# Mutating a minibinder against an HTH hxlR-type domain-containing protein

The target was an HTH hxlR-type domain-containing protein.

Target sequence: MLDPINNQCPVARALLVLGDRWALMILRDAFDGLRRFSELQKSLGLAKNILSSRLKLLVETGLLTLQPASDGSAYKEYVLTDKGRAVFPIVIGLRQWGEQFLFEAGETRSHLLDSAHGQPLQTLQVQAGDGRVVGPDDCLRRVVRHGVKPGRG

Starting binder: GSRAEAARARRRFYGLLADPGASPDEVLDALDDHYEALSAIDEFDEAYQTVMDFEKAIPDDRLSPEQQAELMRIVESLLRADQAYMLRQLLGL

Computed backbone of the complex, before any changes:
């Protein structure tokens, strides 16, 4: 599957789970509270077998669980796990980057608001361990081997 | 070439899909050929549309359990091919 260099890369491993056409969009809908197959299918416009296969993968990889409906109905629901909920900042990063670079001025788009105050979210920031906001020029990627000093990528 | 193969597979698939005399096995064989031809030229959007068109024309209740399993096999193969293509583009593999 991954070659040795990419097998050591957390981003490459994440893409084996999230790096298809719909995984992140399904998770976006789950964050919006869609839980039933029919809701997800209506929102995404996917063939039934495509959506079924993608949901099966998300359950198998631990991002969703399939549970009886909370309202006592016979329907089953796909519910985010803690692992699935942890994808939220990735979806927000995609949203904010898309808002900034992929829409023309005045073009209609969806908005995501803080439900408590009705305002847009602040721009995501990456912080170092000391609290500084950092960019890509402030980071160094290395592969750390047990028993060897850090410093090789 | 490969686009000509996809065009032939497209004509066969949609011809069979519209033919009330075609069996679901015949349409599934044509779907299998068509999605493979589209995948070979990286036309995954069209391949997904082909699956949707199949499902609209031949609902699950017209398929035997064996035919439903074959459709799912085709879908899963298409999804794997698309993911492999996307990973090649993103990771340079």
């Amino acid at each position: 599957m991954l070659d040795p260099i990419n097998n050591q890369c957390p981003v490459a491993r994440a893409l084996l789970v999230l790096g298809d056409r719909w995984a992140l969009m399904i998770l976006r809908d789950a964050f919006d509270g869609l839980r039933r197959f029919s809701e997800l299918q209506k929102s995404l416009g996917l063939a039934k077998n495509i959506l079924s296969s993608r949901l099966k993968l998300l359950v198998e990889t631990g991002l969703l669980t399939l549970q009886p409906a909370s309202d006592g109905s016979a329907y089953k629901e796909y519910v985010l796990t803690d692992k699935g909920r942890a994808v939220f900042p990735i979806v927000i990063g995609l949203r904010q980057w898309g808002e900034q670079f992929l829409f023309e001025a005045g073009e209609t788009r969806s908005h995501l608001l803080d439900s408590a105050h009705g305002q847009p979210l602040q721009t995501l920031q990456v912080q170092a361990g000391d609290g500084r906001v950092v960019g890509p020029d402030d980071c160094l990627r290395r592969v750390v081997r047990h028993g060897v000093k850090p410093g090789r990528g | 070439g490969s686009r000509a193969e996809a065009a032939r597979a497209r004509r066969r698939f949609y011809g069979l899909l519209a033919d009330p005399g075609a069996s679901p096995d015949e349409v599934l064989d044509a779907l299998d050929d068509h999605y493979e031809a589209l995948s070979a030229i990286d036309e995954f959007d069209e391949a997904y549309q082909t699956v949707m068109d199949f499902e609209k024309a031949i609902p699950d209740d017209r398929l035997s359990p064996e035919q439903q399993a074959e459709l799912m096999r085709i879908v899963e193969s298409l999804l794997r091919a698309d993911q492999a293509y996307m990973l090649r583009q993103l990771l340079g593999l």

All structures here were computer models, and every effect on binding was predicted from them rather than measured.

## Helices 3 and 4 against target R21 and L46 to S53

The first variant was M52L+M72Q+E76D+L93Q. Binder M52 rested against target L46 and A47, and M72 against target N49, while E76 grazed target S53 and K56, and L93 grazed target D3 and N6. Predicted binding was about the same, so the starting design stayed. L52 kept only the A47 contact, and Q72 and D76 both hydrogen-bonded to target S53. Small gains and losses may have cancelled out.

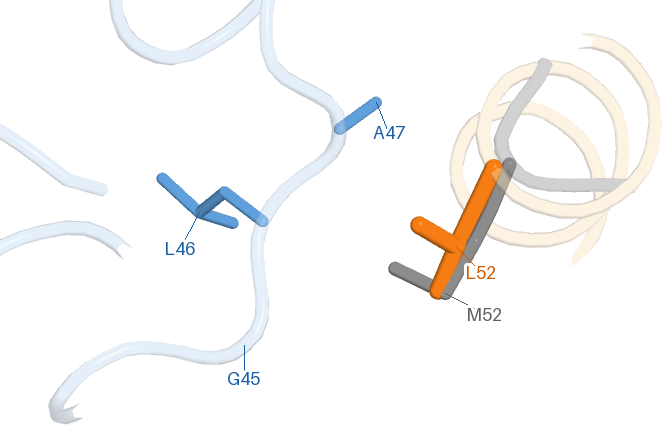
M52L beside target G45, L46 and A47, with the old side chain gray, the new one orange and target residues blue. These views use one predicted model apiece and draw its polar contacts as dashes; the text follows the consensus of the predictions, so the two can differ.

In F44V+Y48F+E76Y+L90E, the best-connected residues replaced were Y48, which lay against target R21, W22 and I50, and L90, against target L15. Binder F44 only brushed target R21. This variant was predicted to bind much more weakly, and it could not be placed reliably on the target. Putting a charge beside a leucine and removing the tyrosine hydroxyl were both plausible costs, but neither was tested alone.

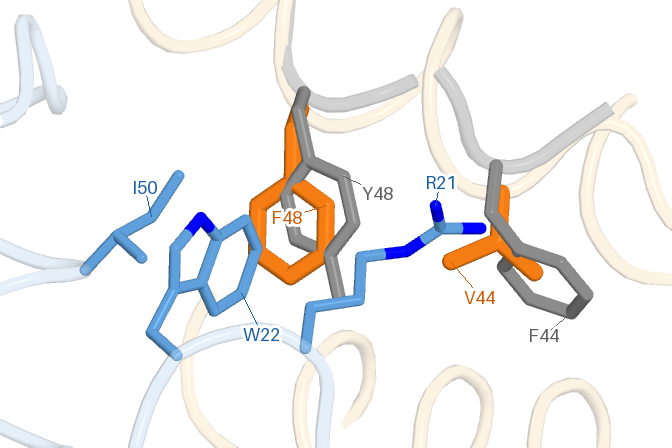
Y48F and F44V, overlaid on the earlier design's pose, with target R21, W22 and I50.

A6V+M52V+M72N changed a helix 1 residue with no lasting target contact, along with the methionines facing target L46, A47 and N49. The model had it binding more weakly. V52 retained only the A47 contact, N72 hardly reached target N49, and binder E76 gained a hydrogen bond to target S53. Thinner packing may have contributed, although the first variant had also lost the L46 contact with no net penalty.

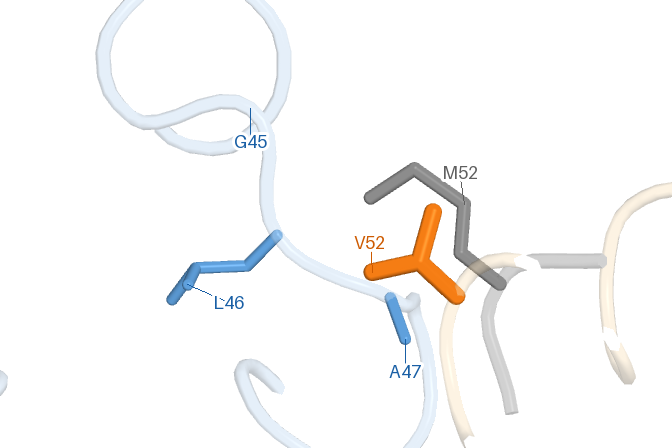
M52V beside target G45, L46 and A47.

Next came M52V+V75Q+D82Y+L93S. On helix 4, V75 nestled against target N49 and I50, and D82 formed a salt bridge with target R21. Much weaker binding was predicted, with no dependable bound structure. Tyrosine could not supply the aspartate's negative charge, and glutamine may have been too large for the valine's site.

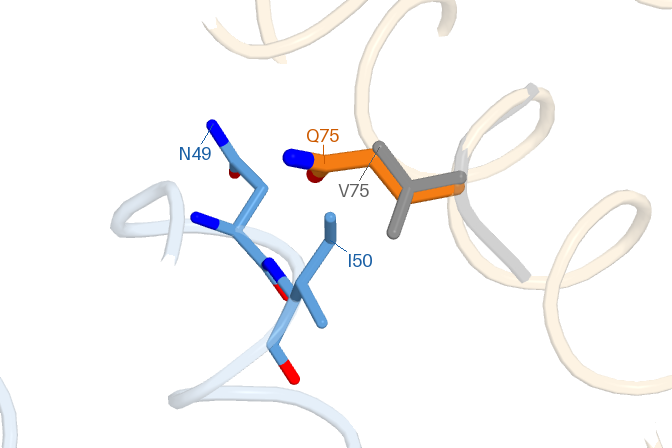
V75Q, overlaid on the earlier design's pose, with target N49 and I50.

M52A+K56E+M72Q again replaced the methionines that met target L46, A47 and N49, and reversed the charge of binder K56, which had no stable partner on the target. It was predicted to bind about as tightly as the starting design. A52 only skimmed target A47, and Q72 skimmed target N49 and S53, suggesting that neither methionine was essential.

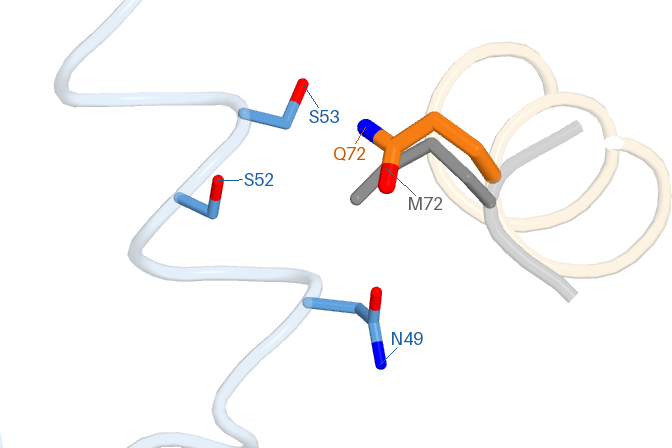
M72Q near target N49, S52 and S53.

E55F+M72D+V75I+L93R combined changes at three familiar positions with one at binder E55. That glutamate lay against target A47 and K48 and hydrogen-bonded to the backbone of target K48 and N49, as well as to the N49 side chain. The variant was expected to bind far more weakly and gave no trustworthy complex. A carboxylate suits exposed backbone NH groups, and phenylalanine cannot replace those bonds, which made E55F the leading suspect among the four.

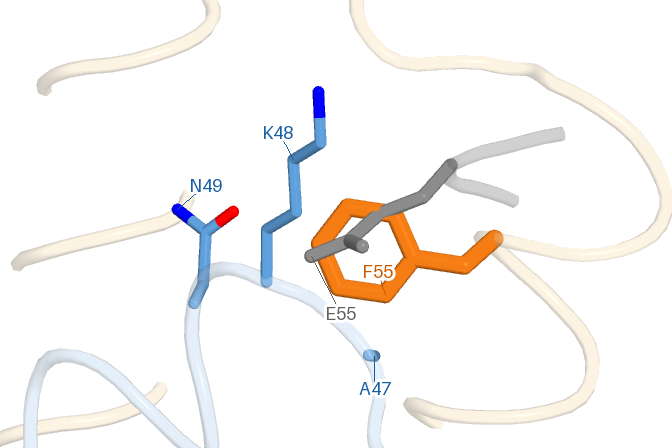
E55F with target A47, K48 and N49.

With M52A+A84E, the methionine against target L46 and A47 was trimmed again, and a non-contacting alanine on helix 4 became acidic. The binding prediction hardly moved, and the starting design remained the best design so far. A52 again made only glancing contact with target A47, further evidence that this position did not need a long side chain.

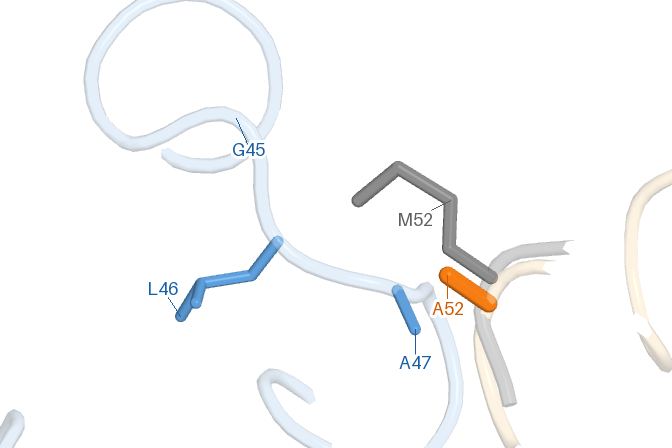
M52A beside target G45, L46 and A47.

Y48L+E76N+D82T altered two partners of target R21: binder Y48, which also covered target W22 and I50, and the salt-bridging D82. Binder E76 had only been close to target S53 and K56. The prediction was for much weaker binding, and no convincing pose emerged. Leucine lacks tyrosine's broad face and hydroxyl, and threonine has no charge, so the likely cost lay around target R21.

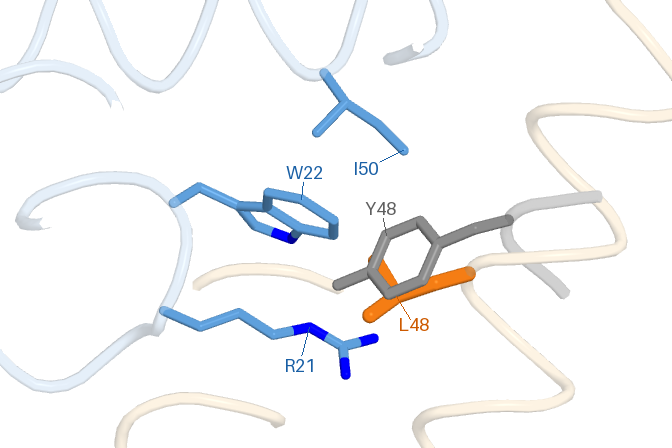
Y48L with target R21, W22 and I50.

## Helix 4 from target I50 to L15, and the surrounding scaffold

E5D+V75A+E76D shortened three binder side chains. E5 had no lasting contact, V75 sat against target N49 and I50, and E76 just reached target S53 and K56. This variant was predicted to bind more tightly and became the best design so far. A75 kept both of the valine's partners, and D76 hydrogen-bonded to target S53. Binder V51 now met target A47 and binder M72 met target S53, while D82 kept its salt bridge but lost its packing against target R21. Alanine may have let the helix settle closer. E76D had already appeared in a neutral variant, which pointed toward V75A without isolating it.

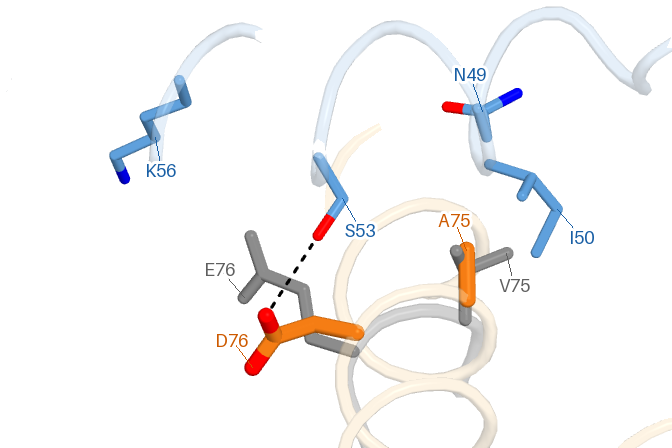
V75A and E76D with target N49, I50, S53 and K56.

On that new background, K56E+L87Q changed the non-contacting binder lysine and a leucine that leaned on target L15. The pair was predicted to bind far more weakly, with no reliable placement on the target. K56E had been tolerated in an earlier combination, so L87Q was the likelier cause. A polar amide probably made a poor substitute in a hydrophobic contact between two leucines.

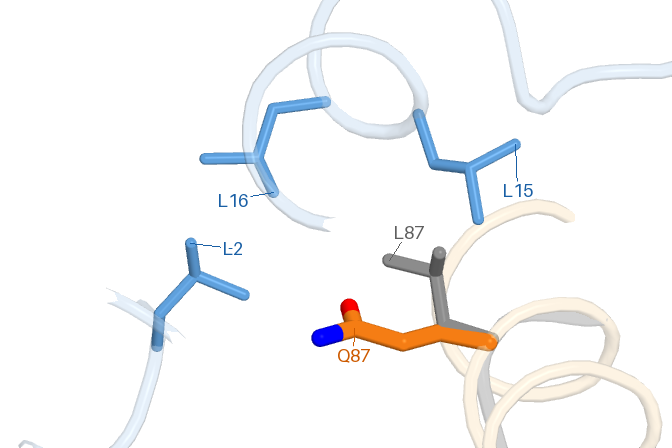
L87Q, overlaid on the earlier design's pose, with target L2, L15 and L16.

S2G+T50S affected residues on helices 1 and 3, neither in regular contact with the target. Predicted affinity was essentially unchanged, and the mutations were not kept. The new residues also stayed clear of the target, consistent with that result.

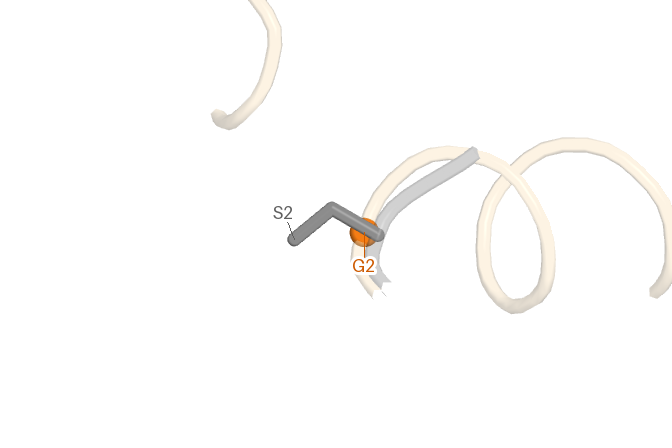
S2G, with no target residue near enough to be drawn.

D33A+E36R+Q49R+M52L replaced three non-contacting residues on helices 2 and 3, plus the methionine against target L46 and A47. Tighter binding was predicted, and all four mutations were carried forward. L52 touched target A47, and the other three still made no steady contact. Binder Q83 gained packing against target D20, while M72 lost it against target S53. These contacts did not clearly explain the gain. The binder became less negatively charged, which may have mattered, but no variant tested that separately.

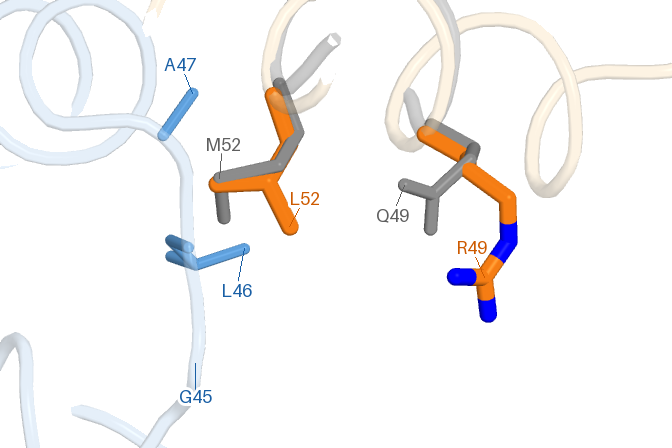
M52L and Q49R with target G45, L46 and A47.

## The surfaces facing target N49, S53 and R21

L71M+A75L+D82T involved three helix 4 residues: L71 against target N49, A75 against target N49 and I50, and D82 paired with target R21. Compared with the best design so far, it was predicted to bind much more weakly, and its bound position was uncertain. Leucine may have crowded a site that suited alanine, in line with the earlier variants carrying glutamine or isoleucine there. Losing the charge at position 82 was an equally reasonable explanation.

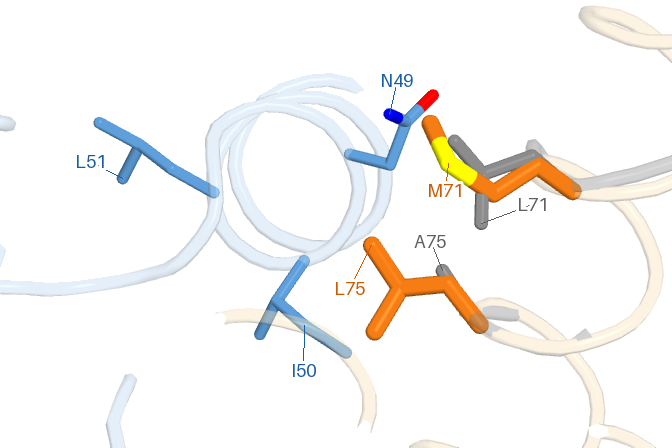
A75L and L71M, overlaid on the earlier design's pose, with target N49, I50 and L51.

S64T+M72R changed a loop serine with no lasting target contact and the methionine resting on target N49. Binding was expected to be about as tight as before, so the variant was set aside. R72 scarcely reached target N49. Binder Q83 traded its packing against target D20 for a hydrogen bond to the backbone of target L15. Once more, the methionine's contact appeared dispensable.

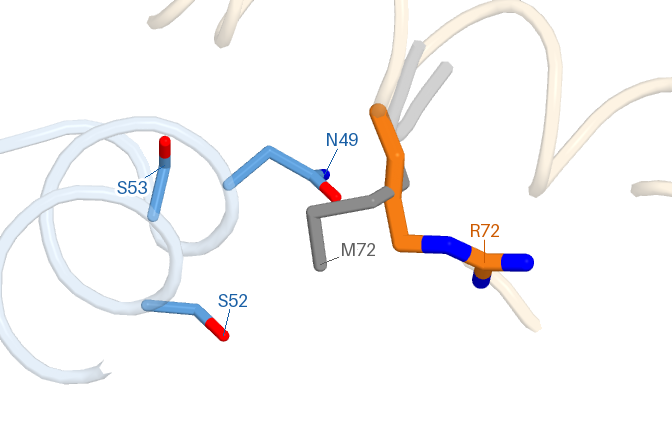
M72R near target N49, S52 and S53.

Y35V+M72R made the same swap beside target N49, this time with a change to a non-contacting tyrosine on helix 2. The variant was predicted to bind more tightly and took over as the best design so far. V35 made no steady contact, R72 again only brushed target N49, and binder L79 lost a contact with target S53, so the contacts offered no explanation. Comparison with the preceding variant suggested an indirect effect of Y35V, alone or together with M72R.

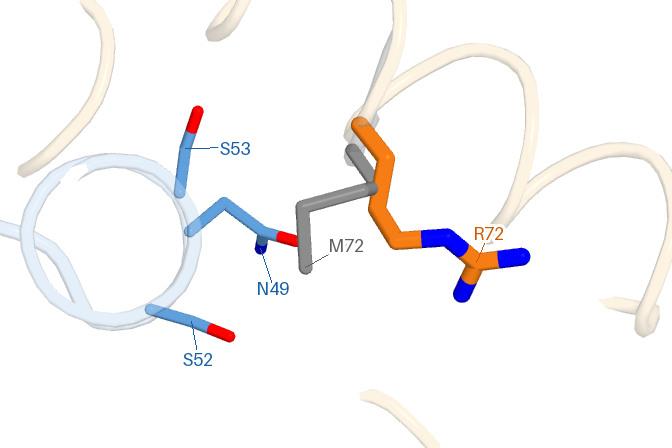
M72R with target N49, S52 and S53.

In Y48R+L52V+D82A+L93R, the outgoing Y48 covered target R21, W22 and I50, and by now also hydrogen-bonded to W22. Binder L52 touched target A47, D82 paired with target R21, and L93 grazed target D3 and N6. Far weaker binding was predicted, without a credible complex. Removing an acid while placing an arginine near target R21 could have turned attraction into repulsion, besides sacrificing the aromatic packing.

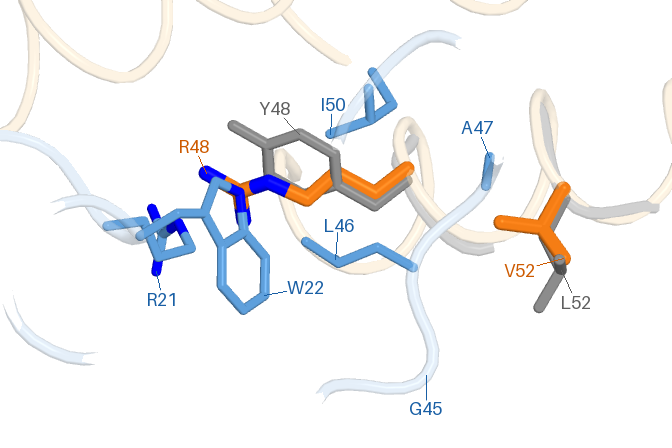
Y48R and L52V, overlaid on the earlier design's pose, with target R21, W22, G45, L46, A47 and I50.

F44M+R72W+D76E+D82S replaced two marginal contacts, F44 with target R21 and R72 with target N49. It also replaced D76, hydrogen-bonded to target S53, and D82, salt-bridged to target R21. This variant was predicted to bind more weakly and was not kept. W72 spread over target S52, S53 and K56, and binder L91 reached target N6. However, E76 lost the hydrogen bond, M44 and S82 made no steady contact, and binder Y48 and Q83 no longer packed against target R21 and D20, respectively. The added packing apparently could not make up for the losses, most of them around target R21.

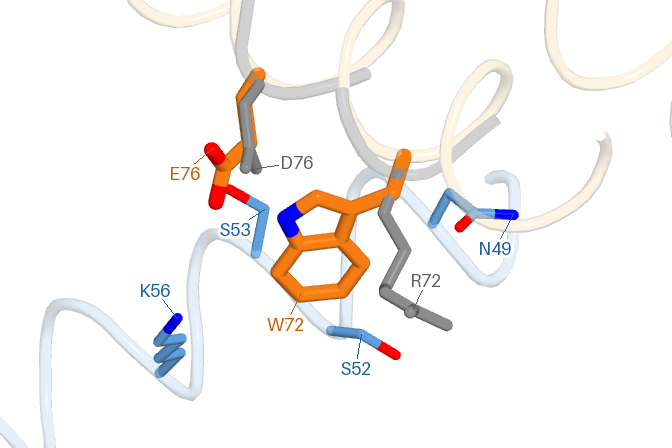
R72W and D76E with target N49, S52, S53 and K56.

## The whole interface

The best design overall carried E5D+D33A+Y35V+E36R+Q49R+M52L+M72R+V75A+E76D. It was predicted to bind much more tightly than the starting design, and its interface was modelled with confidence.

Final binder: GSRADAARARRRFYGLLADPGASPDEVLDALDAHVRALSAIDEFDEAYRTVLDFEKAIPDDRLSPEQQAELRRIADSLLRADQAYMLRQLLGL

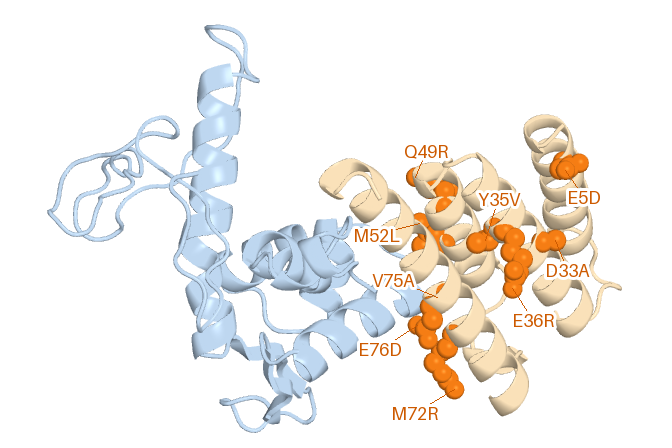
The final complex, with the target pale blue, the binder pale orange and side chains that differ from the start shown as orange spheres.

The predictions favored acids at binder positions 45 and 82 to pair with target R21, and a tyrosine at 48 to cover target R21, W22 and I50 and hydrogen-bond to W22. They also favored keeping binder E55, whose carboxylate engaged the backbone of target K48 and N49. Binder D60 added a salt bridge to target K48, though neither it nor D45 was ever mutated.

Along helix 4, the preferred combination had a small alanine at 75 against target N49 and I50, flanked by binder L71 and L79, and a short aspartate at 76 bonded to target S53. Binder Q83 held the backbone of target L16, and the hydrophobic L87, L90 and L91 gathered around target L15.

Binder positions 52 and 72 were more forgiving, although every variant with valine at 52 was predicted to bind more weakly. The changes to avoid were replacing Y48 or E55, removing the charge at 82, going larger than valine at 75, and putting polar side chains at 87 or 90. Each was tested only alongside other mutations, so these cautions were inferences, best supported at positions 48, 75 and 82, where several different substitutions all accompanied weaker predicted binding.